User: The target is a phosphonate transporter from Spirochaetota, possibly just one domain of it: MNFSDLDLFEKLIIASDDDLDAVNFGIIGINNQNNVVIYNKAEEEYSSYHRNSVVGKNLFLDIAPCMNNYMVALKFEERDSFDETIPYVLSFKVKPAPVQLRLIKKDGNGFVLIKKG

The starting design is an 84-residue minibinder: SLEKYAKEFEKFDIAAFLQNQLKKAKSKGQLEKYLASLDEIRYNVKLQVDMLDLSEEEKEKYFKKIDEAVEKIKKEAEELIAQQ

The two are predicted to dock like this:
């Protein structure tokens, strides 16, 4: 499965943990309450957080305040369905890094997908 | 293009966004957590503004707007915490 696949949402919801850990882009899955339910290996490496410390917590309030704004958090707050890719600058615990974010929400499932470069 | 994102930021009412999130904090613990997140939110929004194709004067205008909104919401959060 590739970052730019048109049917990426459908692939994500049926993917195994091994499938999610095999891709080269970050995958954060959130429920309708914006609590983290998926945090793949690529994202662990990007953020230096382990999934065991992230799953069950609120993405925007607890884990990634850097995404708690109009470009990311507001979309998940105000809209029930979207699939949009945006340029972004991530400010994790390391130096700010330019990325592409693909933001998906459908049927109460949310994804924030992170591709470097 | 980056011009699209600059226009979106110009329409964005950051004070209203932060105020709405503050209203969702129902306990002292939630208020304290939200208050602690505000500096990181400020820093990141400024990073997004900084990548826009704007003059330094225009960027400073938006930075001031961001700072004013965040400081207002910090003060309100602190007052709510003190009432707990």

How does it sit?

Advisor: The binder's third helix runs along target residues 61 to 69 and reaches a strand, where binder Asn44 and Gln48 hydrogen-bond to the backbone of target Val89. From the first two helices and their connecting loop, Phe9, Phe12 and Phe17 cover a patch around target Tyr70 and Leu74. All structures and effects here are computed predictions, unconfirmed by experiment.

User: Each variant alters the template, meaning the best binder so far. What about Glu8→Arg, Lys33→Ile and Glu40→Asp together?

Advisor: Glu8 grazes target Tyr70, Lys33 forms a salt bridge with target Asp62, and Glu40 rests on target Pro65. Predicted binding is much weaker, and the variant cannot be placed reliably. Isoleucine cannot keep the salt bridge, which may contribute, but no swap is isolated.

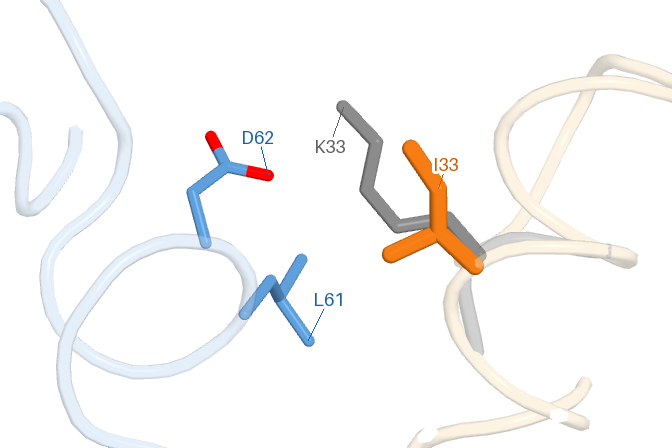
Lys33→Ile near target Leu61 and Asp62, overlaid on the template's pose, with the old side chain gray, the new one orange and target residues blue. Dashes in these pictures mark polar contacts in a single prediction; the description keeps to bonds found in a majority of the models.

User: And Asn20→Arg, Ala25→Gln and Ile41→Met?

Advisor: Asn20 brushes target Glu77, Ala25 has no lasting contact, and Ile41 lies against target Pro65 and Asn68. The predicted effect is strongly positive, so all three enter the template. Arg20 takes over a salt bridge to Glu77 from binder Lys24, Gln25 skims target Leu61, and Met41 keeps only Asn68. Binder Val45 also gains contact with target Asn69. Arginine's reach and charge plausibly help, though the credit cannot be divided.

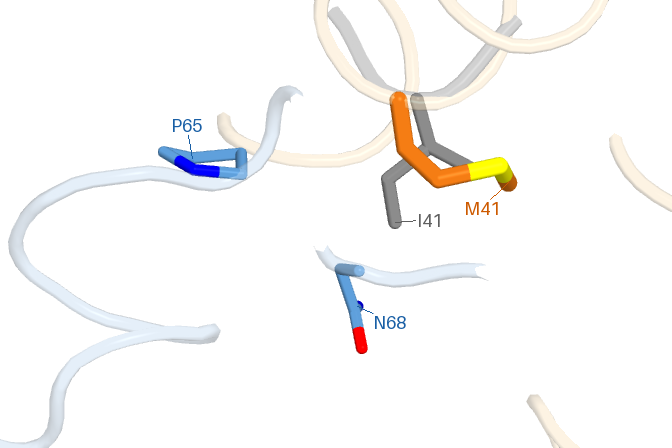
Ile41→Met beside target Pro65 and Asn68.

User: Phe17 covers target Asn68, Asn69, Ala73 and Leu74. What does Phe17→Ser do?

Advisor: This variant is expected to be a far weaker binder. Serine only grazes target Tyr70 and Leu74, and binder Arg20 shifts from target Glu77 to Glu78. A small polar group probably leaves the space under the ring unfilled.

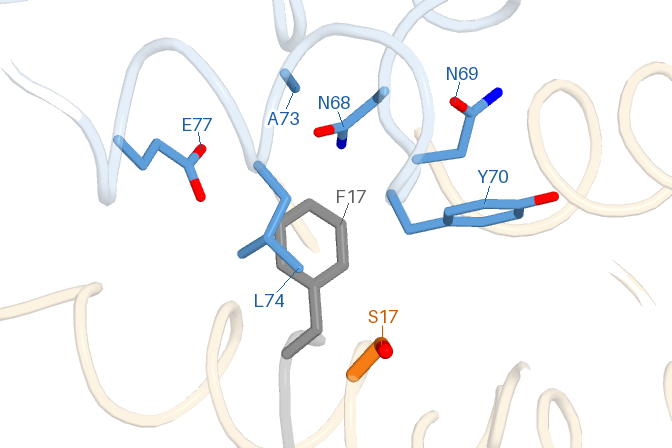
Phe17→Ser among target Asn68, Asn69, Tyr70, Ala73, Leu74 and Glu77.

User: How about Gln48→Tyr?

Advisor: Gln48 touches target Met71 and Tyr88 besides bonding to the Val89 backbone. With tyrosine, predicted binding is much weaker. The ring retains both neighbors but loses the hydrogen bond, suggesting that the amide's fit to the strand matters more than bulk.

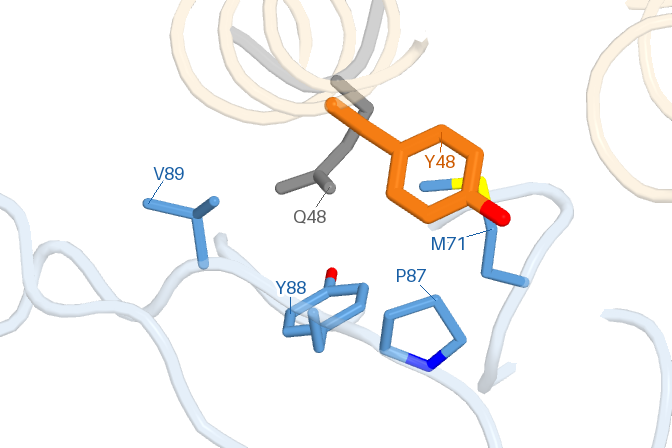
Gln48→Tyr with target Met71, Pro87, Tyr88 and Val89.

User: Phe9 leans on target Tyr70. What happens with Phe9→Leu?

Advisor: Predicted binding is much stronger, and Leu9 joins the template. It still meets Tyr70, so the contacts don't explain the gain. Perhaps a smaller hydrophobic side chain fits more comfortably against that ring.

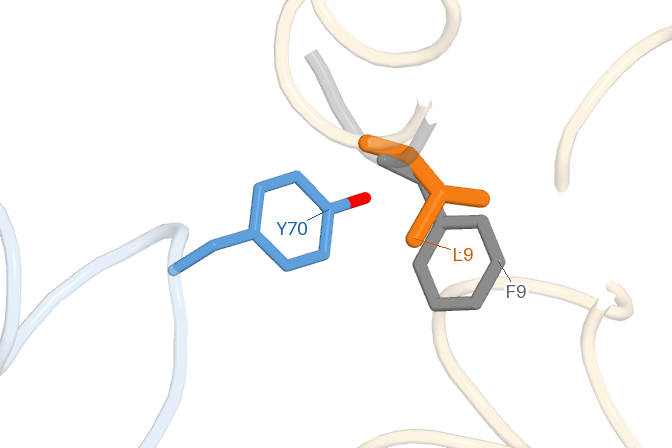
Phe9→Leu next to target Tyr70.

User: What about combining Tyr5→Arg, Gln21→Asn and Asp53→Gly?

Advisor: Tyr5 lies across target Met71, Ile86 and Pro87, Gln21 hydrogen-bonds to target Asn68, and Asp53 has no steady partner. The predicted effect is strongly negative. Arg5 trades that packing for a hydrogen bond to the Pro87 backbone, Asn21 loses its bond and touches target Leu61, and Gly53 stays out of contact. Either loss could be responsible, as could extra loop flexibility from glycine.

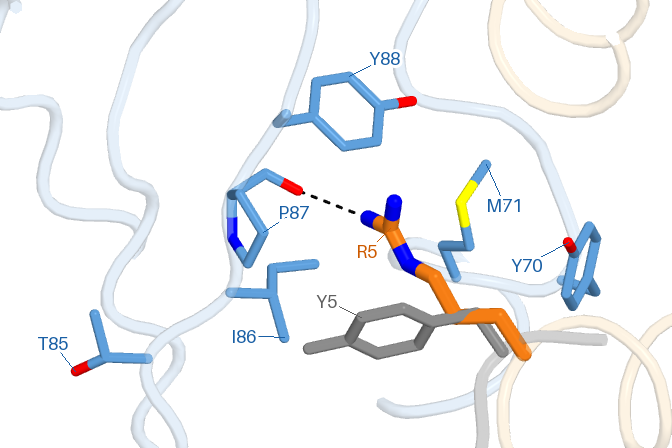
Tyr5→Arg near target Tyr70, Met71 and Thr85 through Tyr88.

User: In the template, Lys4 makes a salt bridge with target Glu84. How does Lys4→Tyr fare?

Advisor: It is expected to be a much weaker binder. Tyrosine finds no stable partner, and binder Tyr5 loses target Pro87. The charge pair probably helps hold this end of the first helix in place.

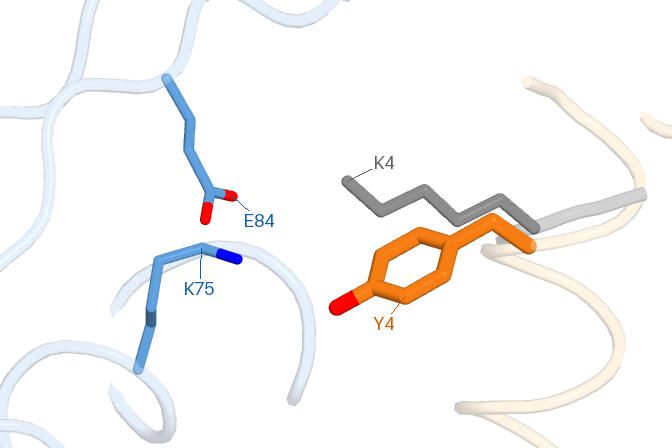
Lys4→Tyr near target Lys75 and Glu84.

User: And Lys4→Phe with Asn44→Leu and Leu47→Phe?

Advisor: Lys4 pairs with target Glu84, and Leu47 rests on target Pro96. Asn44 touches target Cys66 and hydrogen-bonds to Tyr88, Ser91 and the Val89 backbone. Predicted binding is far weaker, with no dependable binding arrangement. The new side chains can make neither the salt bridge nor those hydrogen bonds, a likely cause, though each swap's share is unknown.

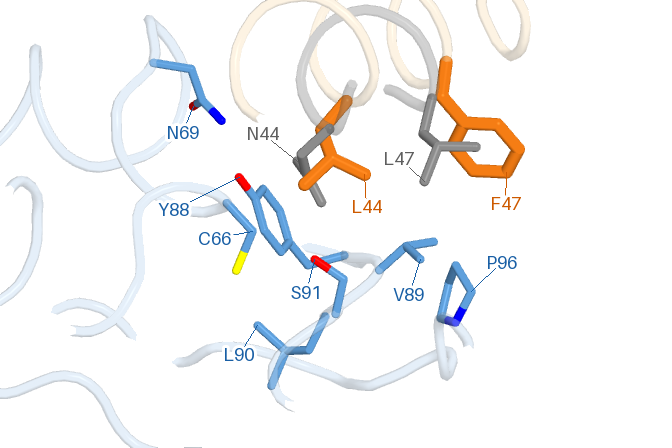
Asn44→Leu and Leu47→Phe with target Cys66, Asn69, Tyr88 through Ser91, and Pro96.

User: What does Phe17→Ser do with Leu9 in the template?

Advisor: Here Phe17 contacts target Asn68, Asn69 and Leu74. The predicted effect is again strongly negative. Serine keeps just a faint touch on Leu74, and although binder Lys24 regains target Glu77, salt bridges elsewhere apparently cannot replace the ring.

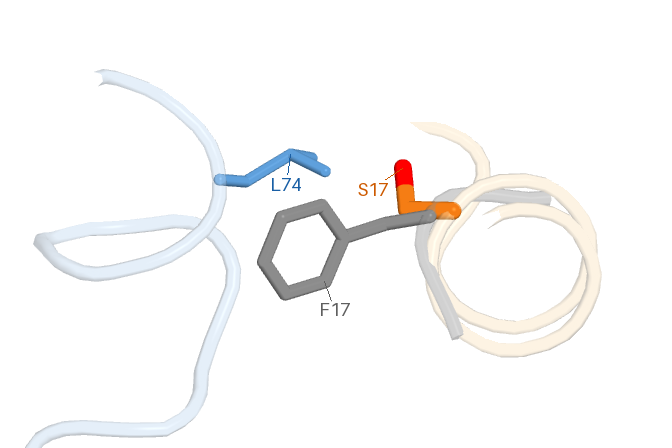
Phe17→Ser near target Leu74, with the template overlaid on the variant's pose.

User: How about Glu8→Asp, Leu9→Met and Phe12→Leu?

Advisor: All three original residues contact target Tyr70, and Phe12 also reaches target Asn69 and Leu74. Together the swaps make predicted binding much weaker. None of the replacements holds a steady contact, and binder Tyr5 loses target Ile86 and Pro87. The first helix seems to lose its seat, though no single swap can be blamed.

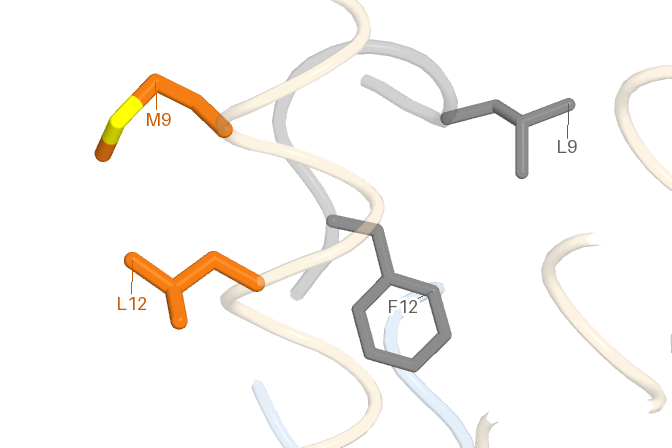
Phe12→Leu and Leu9→Met, with the template overlaid on the variant's pose and no target residue close enough to draw.

User: What if Leu9→Glu changes that contact with target Tyr70?

Advisor: The variant is expected to be a far weaker binder. Glutamate still reaches Tyr70, but partly burying a charge beside an aromatic ring probably costs more than the contact returns.

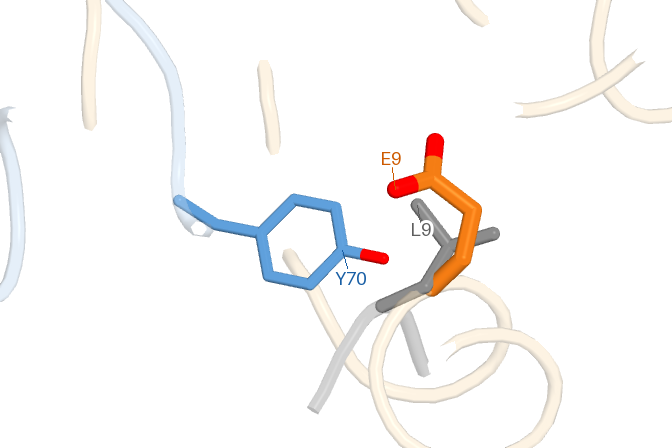
Leu9→Glu beside target Tyr70.

User: Glu8 also sits against target Tyr70. What does Glu8→Asp do alone?

Advisor: Predicted binding is weaker. Aspartate keeps the contact, and binder Tyr5 gains a backbone hydrogen bond to Tyr70, but binder Lys4 ends up close to target Lys75. Repulsion between those lysines may explain the loss.

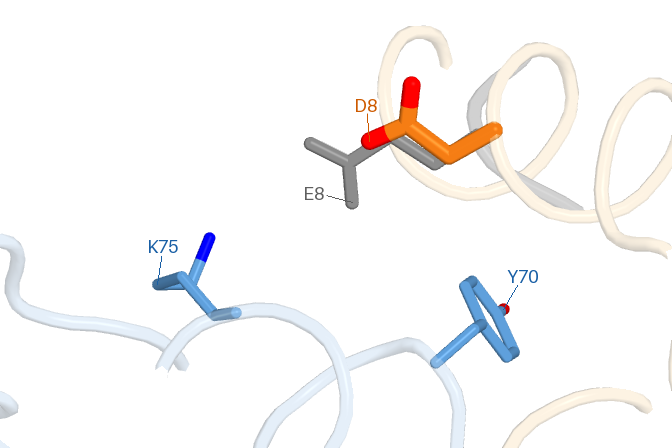
Glu8→Asp with target Tyr70 and Lys75.

User: Glu40 now touches target Pro65 and Cys66. What about Glu40→Lys?

Advisor: The predicted effect is negative. Lysine keeps Pro65 but loses Cys66, so the lost contact, the reversed charge or both could matter.

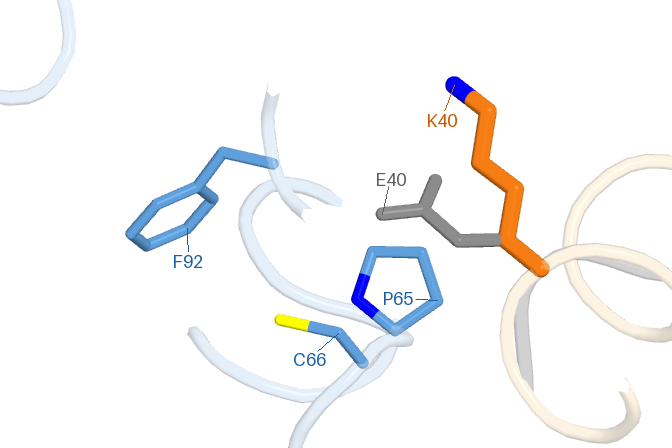
Glu40→Lys near target Pro65, Cys66 and Phe92.

User: And Glu8→Lys, Phe17→Gly and Leu47→Phe together?

Advisor: Glu8 meets target Tyr70, Phe17 covers target Asn68, Asn69 and Leu74, and Leu47 meets target Pro96. Predicted binding is much weaker, and no convincing placement emerges. Given the serine variants, removing Phe17 is a plausible cause, but the other swaps may contribute.

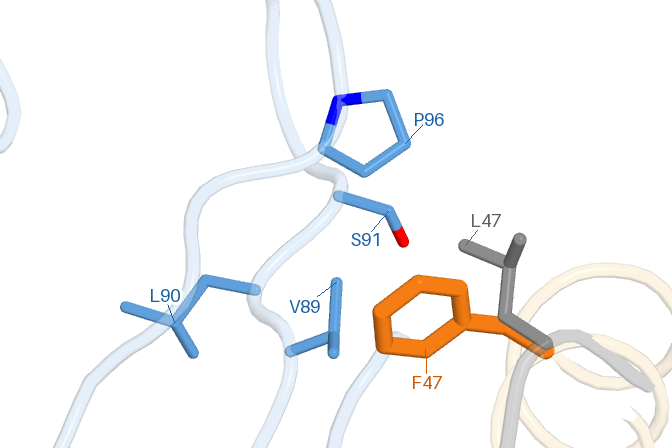
Leu47→Phe near target Val89, Leu90, Ser91 and Pro96, overlaid on the template's pose.

User: How does Glu40→Arg affect the position facing target Pro65 and Cys66?

Advisor: It is expected to be a weaker binder. Like lysine, arginine keeps only Pro65. Target Lys93 lies nearby, which may make a positive charge unwelcome.

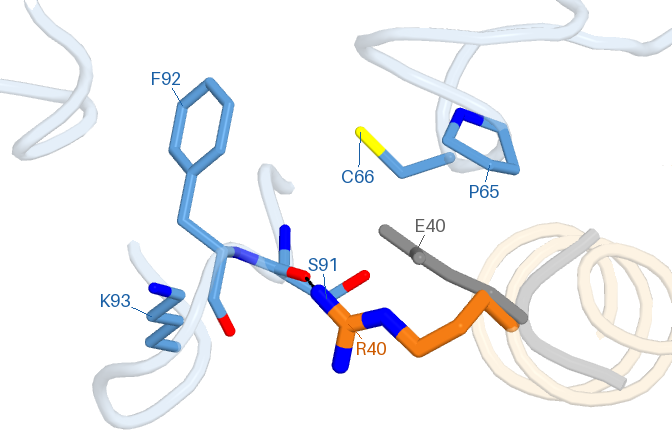
Glu40→Arg with target Pro65, Cys66, Ser91, Phe92 and Lys93.

User: Val45 touches target Asn69 and Tyr70. What does Val45→Leu do?

Advisor: Predicted binding is stronger, and Leu45 enters the template. It keeps both partners, while binder Tyr5 gains a backbone hydrogen bond to Tyr70. That bond also appears with Glu8→Asp, so it cannot guarantee a gain. Leucine may fill the space better, and it generally suits helices more than valine does.

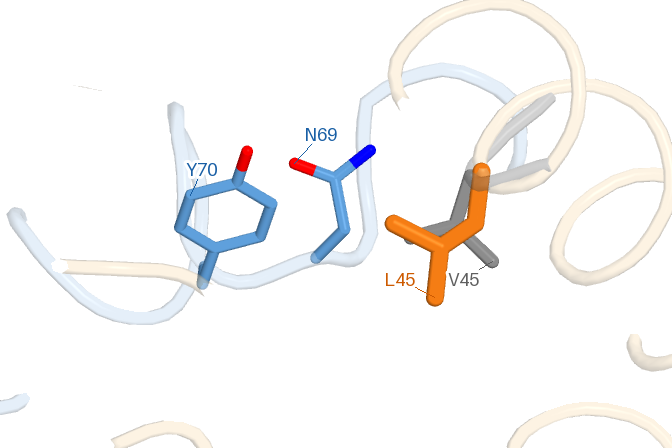
Val45→Leu against target Asn69 and Tyr70.

User: Which design comes out best overall?

Advisor: The one carrying Phe9→Leu, Asn20→Arg, Ala25→Gln, Ile41→Met and Val45→Leu: SLEKYAKELEKFDIAAFLQRQLKKQKSKGQLEKYLASLDEMRYNLKLQVDMLDLSEEEKEKYFKKIDEAVEKIKKEAEELIAQQ

Its interface is modelled with confidence, and its predicted binding is much stronger than the starting design's.

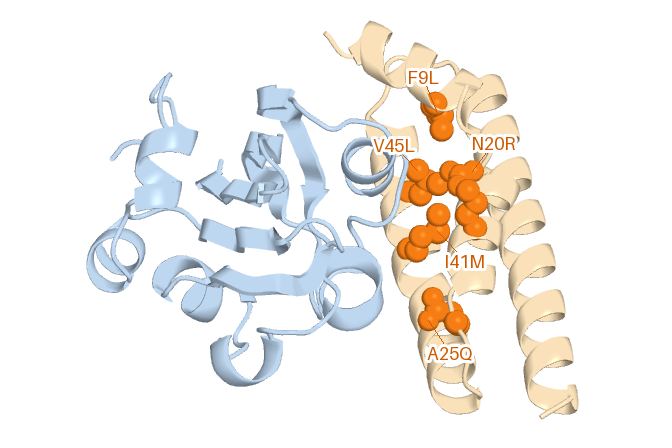
The final complex, with the target pale blue, the binder pale orange and side chains that differ from the start as orange spheres.

User: So what does this target want from a binder?

Advisor: The predictions favor hydrophobic cover around target Asn69, Tyr70 and Leu74, with leucine at binder positions 9 and 45 and a large ring at 17. Along the target's strand, they favor Gln48, whose amide bonds to the Val89 backbone. Binder Tyr5, Phe12 and Asn44 also look worth keeping, though they are changed only in combinations.

Around this core, the predictions favor binder Lys4 opposite target Glu84 and glutamate at binder positions 8 and 40. Binder Arg20 opposite target Glu77 is favored as part of a trio with Gln25 and Met41. They disfavor a small residue at binder position 17, a negative charge at 9, a positive charge at 40, and aromatic rings that displace the polar contacts at 4 and 48.